# Reading a minibinder's interface with cellular retinoic acid binding protein 2

The surface covered on cellular retinoic acid binding protein 2 has three main parts: a largely hydrophobic helix, a loop presenting valine and arginine side by side, and a neighbouring strand that runs into a turn.

Target: MSNFSGNWKIIRSENFEELLKALGVNMMLRKIAVAAASKPTVEIKQDGDNFYIKTSTTVRTTEINFKIAEEFEDQTVDGRPCKSLVKWERENKMVCEQRLLKGDGPRTTWTRELTNDGELILTMTADDVVCTRVYVRE

Starting 63-residue binder: SFLYGPGPMTAEEKIRLLRIIYEIAKEDQGGRPPTTQEVIDILKPFPDVTPDDVRAFLKEVNQ

Predicted complex (target, then binder):
Amino acid sequence: MSNFSGNWKIIRSENFEELLKALGVNMMLRKIAVAAASKPTVEIKQDGDNFYIKTSTTVRTTEINFKIAEEFEDQTVDGRPCKSLVKWERENKMVCEQRLLKGDGPRTTWTRELTNDGELILTMTADDVVCTRVYVRE
Amino acid sequence: SFLYGPGPMTAEEKIRLLRIIYEIAKEDQGGRPPTTQEVIDILKPFPDVTPDDVRAFLKEVNQ
Repeated sequence: MSNFSGNWKIIRSENFEELLKALGVNMMLRKIAVAAASKPTVEIKQDGDNFYIKTSTTVRTTEINFKIAEEFEDQTVDGRPCKSLVKWERENKMVCEQRLLKGDGPRTTWTRELTNDGELILTMTADDVVCTRVYVRE
Repeated sequence: SFLYGPGPMTAEEKIRLLRIIYEIAKEDQGGRPPTTQEVIDILKPFPDVTPDDVRAFLKEVNQ
């Protein structure tokens, strides 16, 4: 019966700049991204296996819509066009694998997990580098 | 997801991005405002923000 739906605010972020560095983002853009993404909010609407996720920062609002097990058009965290496929790893944890549409680059994934304590944990990976961001309901 | 994501940037989003770039670049350069070309080079991964957008922004800021 767990449900990802809600409005979420960030309470902890680890290795976001390191993740961007692993993706080849230049130093100036890393500073900008860290500043812009310091206090994101996230709105999730879940209906069964259908998800809407809106992320709002001081600079930008972005939205994705997807269904579990159905590939969709997306972008990696550093802005490269990709195909994303989200599957349930277990109840309350989804895993997204991404495949670049053009060129080569670090392998990227993300996970979203709802904990028993009511936290939403987002992980983002680039090869062996892992960024962790933790949210709570507003 | 944060700066990057599917879909075009709005005019307001472009201005916010340009403002942040300007302030951070200026701070990094000891108070010297960035030039038009410096901002354009930083924004290479953001094709939605055109050189004309940069010029208009810098014209307003430098008044």

No experiment backs the binding calls here, as structures and outcomes are all computed.

The binder's N-terminal loop reaches target F16, R60 and the stretch from Q75 to G79. Its first helix runs from target V59 and R60 to I32, K31 and M28, while its second helix and the following loop cover target M28 and L29. Each design is made from, and compared with, the best so far, called the baseline.

## The N-terminal loop and the contact with target V59

Y4->S + R16->M + L17->E + I42->Y gives far lower predicted affinity. In the baseline, binder Y4 lies along target V77 to G79, R16 and L17 meet target V59, and I42 covers target M28 and L29. The variant cannot be placed reliably, so a penalty for putting charge beside the valine is only a guess.

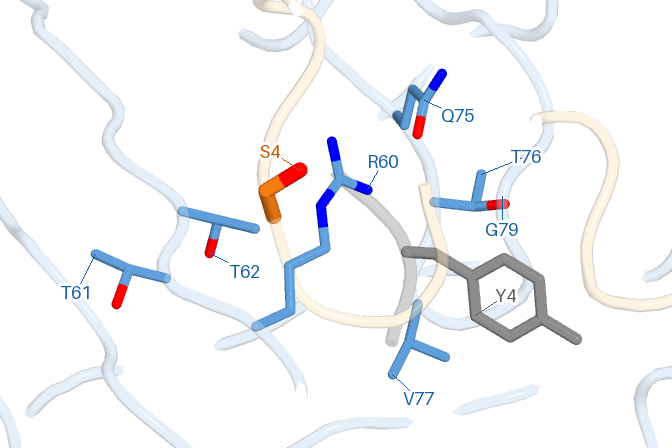
Y4->S overlaid on the earlier pose near target Q75, V77 and G79, with the old side chain gray, the new one orange and target residues blue. These views use one predicted model apiece and draw its polar contacts as dashes; some don't hold up in repeat predictions, and the text doesn't count them.

With S1->T + F2->I + Y4->I + L17->K, predicted affinity is much lower. Two aromatic rings go, including binder F2 against target F16, A37 and V77, and the leucine on target V59 becomes charged. No trustworthy pose emerges to separate these effects.

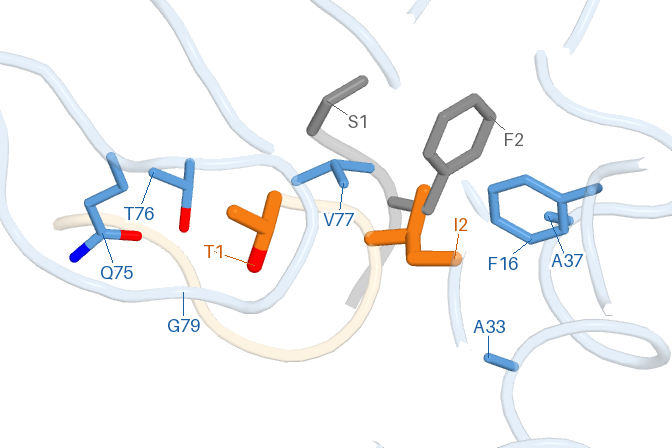
F2->I and S1->T near target F16, A37, Q75 and V77.

F2->L + L17->W lowers predicted affinity. Binder L2 keeps target F16, M124 and R133 but trades A37 and V77 for P40, while binder W17 reaches target I32 as well as V59. Both remain hydrophobic and engaged, so the contacts offer no clear explanation.

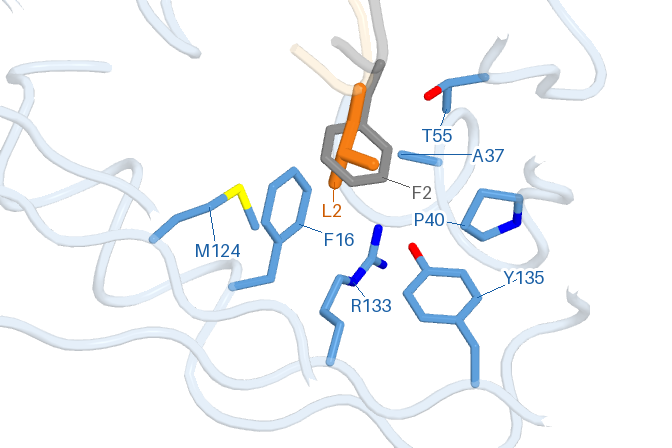
F2->L among target F16, A37, P40, M124 and R133.

For P8->F + L17->G, predicted affinity comes out far lower. Binder P8 only grazes target R60 in the baseline, whereas L17 rests on target V59. Glycine removes that side chain and may destabilize the helix, though there is no reliable pose to check.

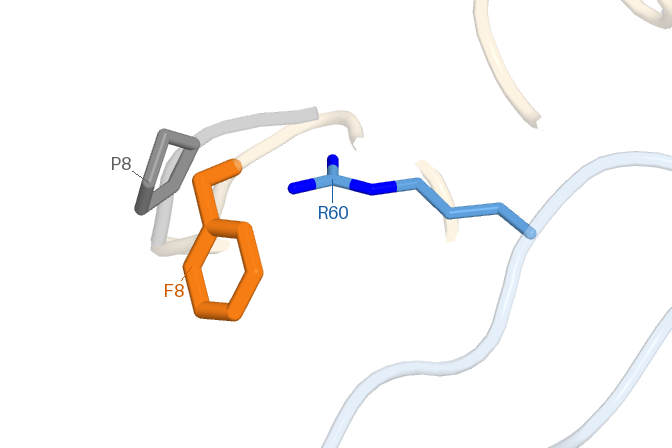
P8->F overlaid on the earlier pose beside target R60.

F2->Q + A25->W leaves predicted affinity about the same. Binder Q2 gives up the phenylalanine's contacts and merely brushes target T55 and T62. Binder W25 settles on target M28, and I20 loses target I32. Either the gain offsets the losses, or F2 matters less than its contacts suggest.

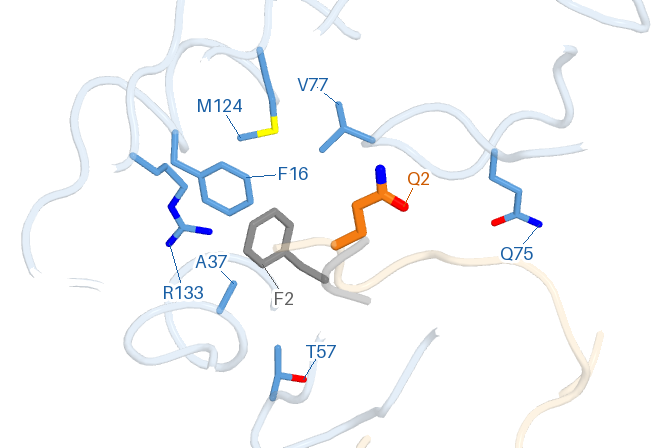
F2->Q with target F16, A37, V77 and M124.

## Around target R60 and the helix face

Predicted affinity hardly moves with G5->S + P6->D + I20->V + I42->T. Binder S5 hydrogen-bonds to target R60 and touches T62, but the glycine's backbone bond to target Q75 is gone. The smaller V20 and T42 let go of target A36 and L29, respectively. The starting design remains the baseline.

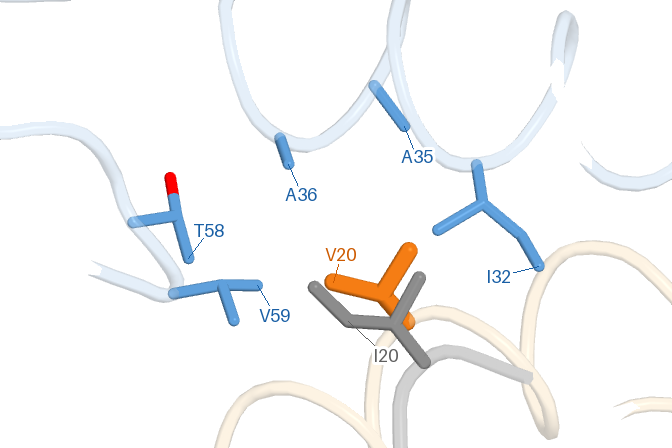
I20->V facing target I32, A35 and A36.

Y4->F + G5->S yields higher predicted affinity, and both edits carry forward. Without its hydroxyl, binder F4 rests on target D78 alone. S5 keeps a backbone hydrogen bond to target R60, binder P6 adds another, and E13 gains target V59. The loop may sit better around the arginine, but neither edit can take sole credit.

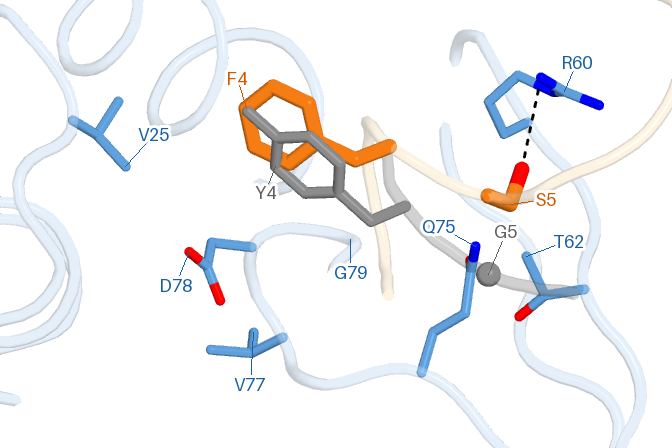
Y4->F and G5->S near target R60, Q75 and D78.

After F2->I + A25->L, predicted affinity is higher, making this the baseline. Binder I2 holds target F16 and A37 with a smaller footprint than the ring, and L25 just reaches target M28. Binder I20 gains target T58 and I24 gains target M28, suggesting a better-seated helix. F2->I also appeared in an earlier losing set, a reminder that a combined result is no verdict on each member.

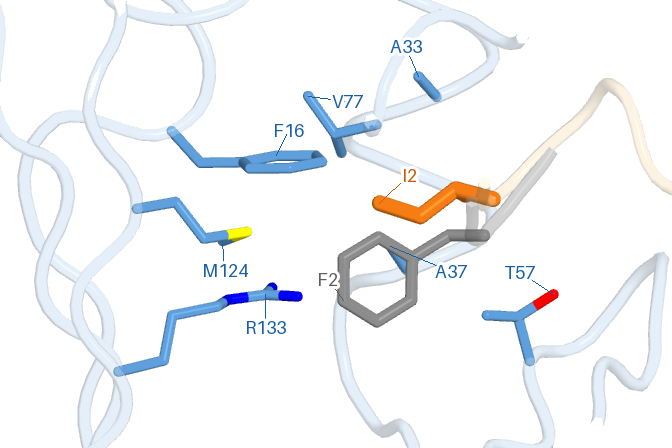
F2->I beside target F16, A37 and V77.

S5->H + E13->K has lower predicted affinity. Binder H5 adds contacts with target T62, Q75 and T76, and K13 hydrogen-bonds to target T57 and T61. However, binder position 13 leaves target R60, and P6 loses its backbone bond there. Reversing a charge beside the arginine plausibly costs more than the new bonds return.

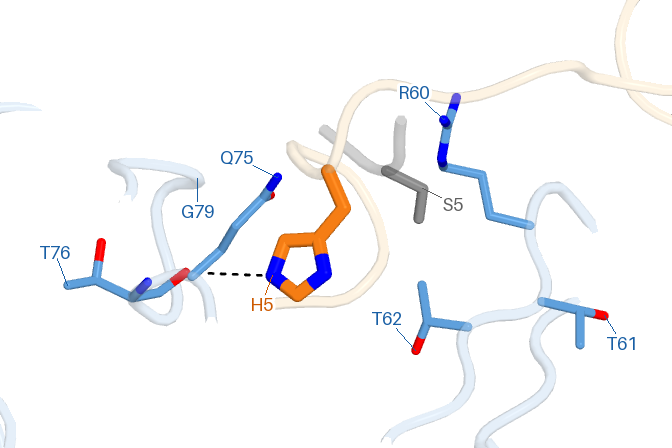
S5->H among target R60, T62, Q75 and T76.

P6->D + G7->N + E27->K + I42->T moves predicted affinity higher, and all four join the baseline. Binder D6 drops the proline's backbone bond to target R60, N7 keeps the glycine's, and S1 gains target Q75. T42 stays on target M28, and K27 has no lasting partner. The contacts do not clearly explain the gain.

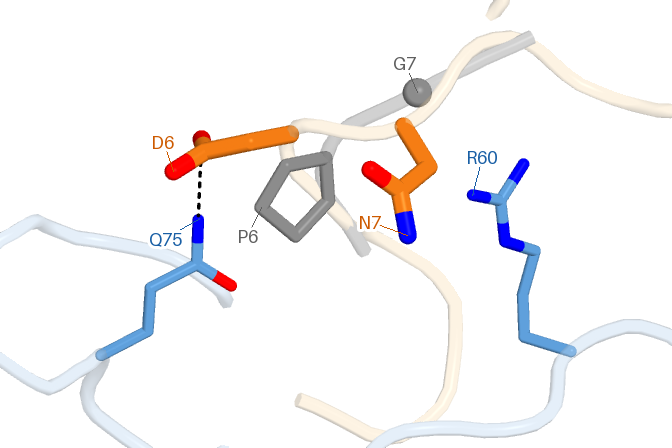
P6->D and G7->N beside target R60 and Q75.

## The first helix and the loop leading into it

With N7->Q + L17->V, predicted affinity is far lower. Binder Q7 still bonds to target R60 through its backbone, and V17 still touches target V59, but S1 comes off target Q75 and M9 off target R60. Valine is shorter than leucine and less suited to helices, which might shift the fit, though glutamine could contribute too.

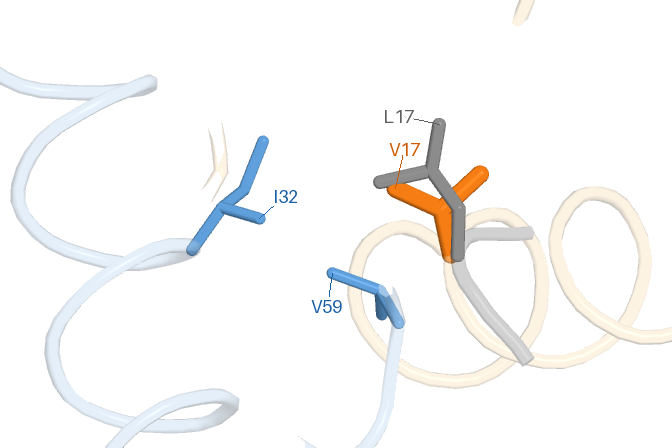
L17->V next to target I32 and V59.

E13->L + R16->I sends predicted affinity much lower. In the baseline, binder E13 forms a salt bridge with target R60, and R16 hydrogen-bonds to the backbone of target T58. Hydrocarbon side chains can do neither, a likely cause, although the variant's placement is uncertain.

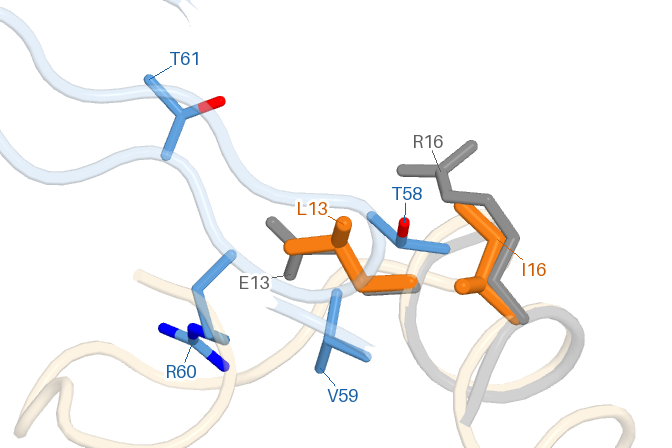
E13->L and R16->I overlaid on the earlier pose near target T58, V59 and R60.

Predicted affinity for L17->K + L25->F is far lower. Binder F25 keeps target M28, but K17 exchanges packing against target V59 for a bond to its backbone. The loop also rearranges: binder S1 and F4 bond to target R60 as N7 and M9 release it. The added hydrogen bonds apparently cannot replace the original fit.

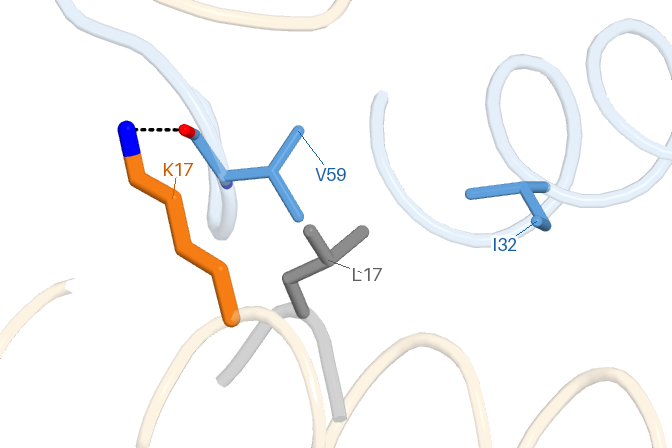
L17->K next to target I32 and V59.

S1->G + I24->T results in much lower predicted affinity. Binder G1 loses target Q75, and T24 retains target K31 and I32 but not M28. Binder M9 also leaves target R60, and R16 loses its bond to target T58. Trimming side chains at both ends of the interface may loosen the middle.

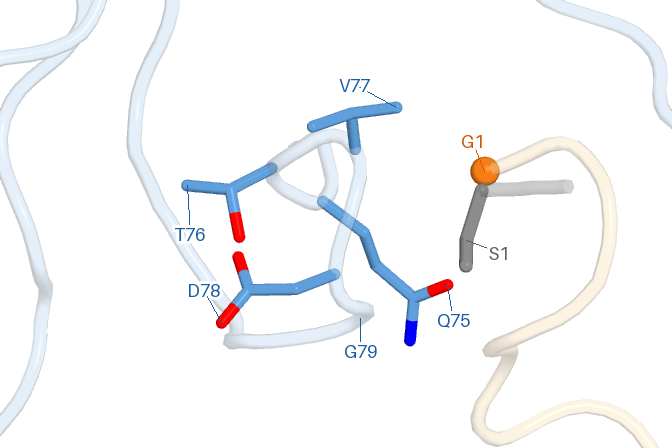
S1->G near target Q75 through G79.

F4->L + D6->E + E13->D + I24->V lowers predicted affinity sharply. The edited loop positions have little contact before or after. Binder D13 lacks the salt bridge to target R60, V24 misses target M28, and binder D28 loses its bridge to target K31. Each edit broadly preserves chemistry, so reach probably matters too.

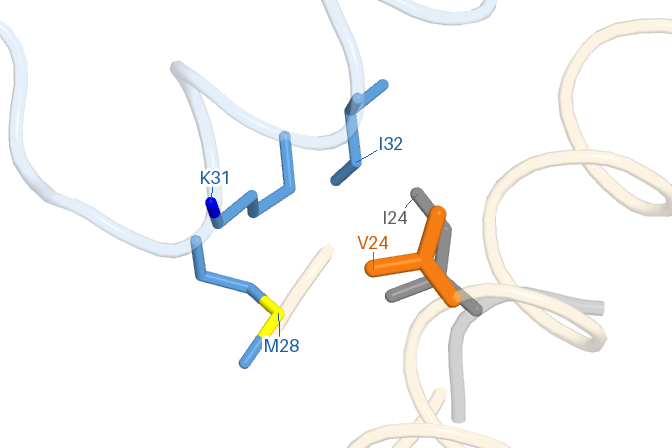
I24->V facing target M28, K31 and I32.

## The edges near target L29 and Q75

For L3->V + S5->Y + L17->R + P45->H, predicted affinity is far lower. In the baseline, binder L3 meets target I32 and A33, while S5, L17 and P45 meet target R60, V59 and L29, respectively. With all these altered and no dependable pose, the cause stays open.

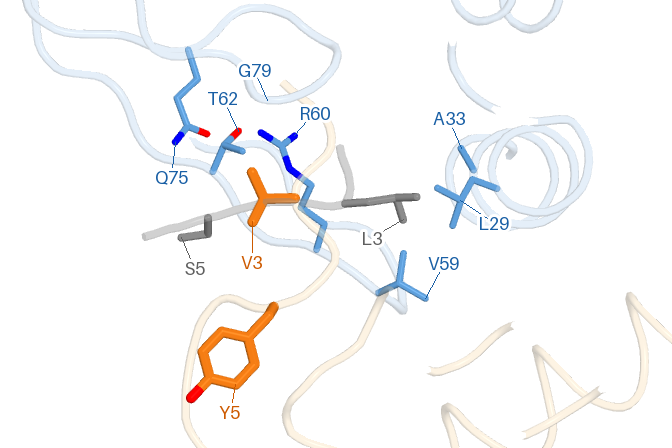
L3->V and S5->Y with target A33, V59, R60 and Q75.

D6->N + L25->M gives much lower predicted affinity. Binder N6 gains a backbone bond to target Q75, and M25 stays on target M28. Meanwhile, binder S1 loses target Q75 and I2 leaves target F16 and V77. The new polar contact may come at the expense of a more useful hydrophobic one.

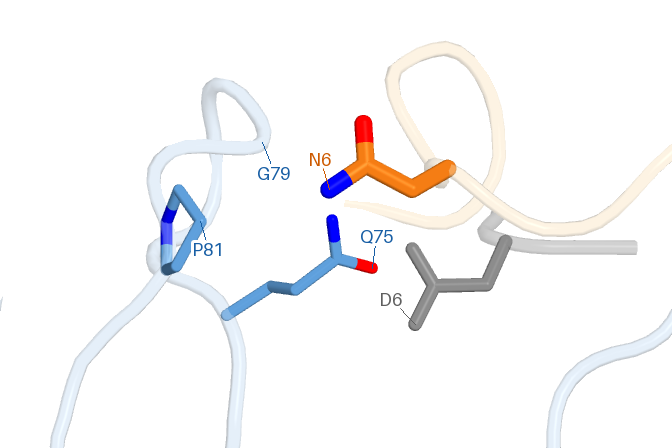
D6->N near target Q75, G79 and P81.

## What this surface asks of a binder

The best design carries F2->I + Y4->F + G5->S + P6->D + G7->N + A25->L + E27->K + I42->T. Its predicted affinity is far higher than the start's, and its interface is modelled with confidence.

Final binder: SILFSDNPMTAEEKIRLLRIIYEILKKDQGGRPPTTQEVIDTLKPFPDVTPDDVRAFLKEVNQ

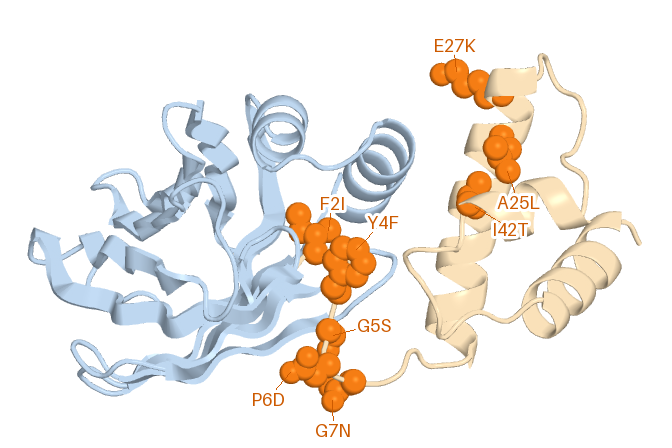
The final complex, with the target pale blue, the binder pale orange and side chains that differ from the start as orange spheres.

At the target's V59 and R60 loop, the predictions favor leucine at binder 17 for hydrophobic contact, glutamate at 13 for the salt bridge, and arginine at 16 to bond with target T58. Binder S5, N7 and M9 surround the target arginine. Every design replacing binder L17 or E13 fares worse, though always with other edits present.

Along the target helix, they favor hydrophobic side chains: binder L3, I20, I21 and I24 around target I32, I24 and L25 on target M28, and P45 and F46 on target L29. Acidic binder D28 pairs with target K31. Nearby, isoleucine suffices at binder 2 against target F16 and V77.

The predictions argue against charge or altered size at binder 17, shortening 13 or 24, stripping the charges from 13 and 16, and adding loop hydrogen bonds at the cost of existing packing.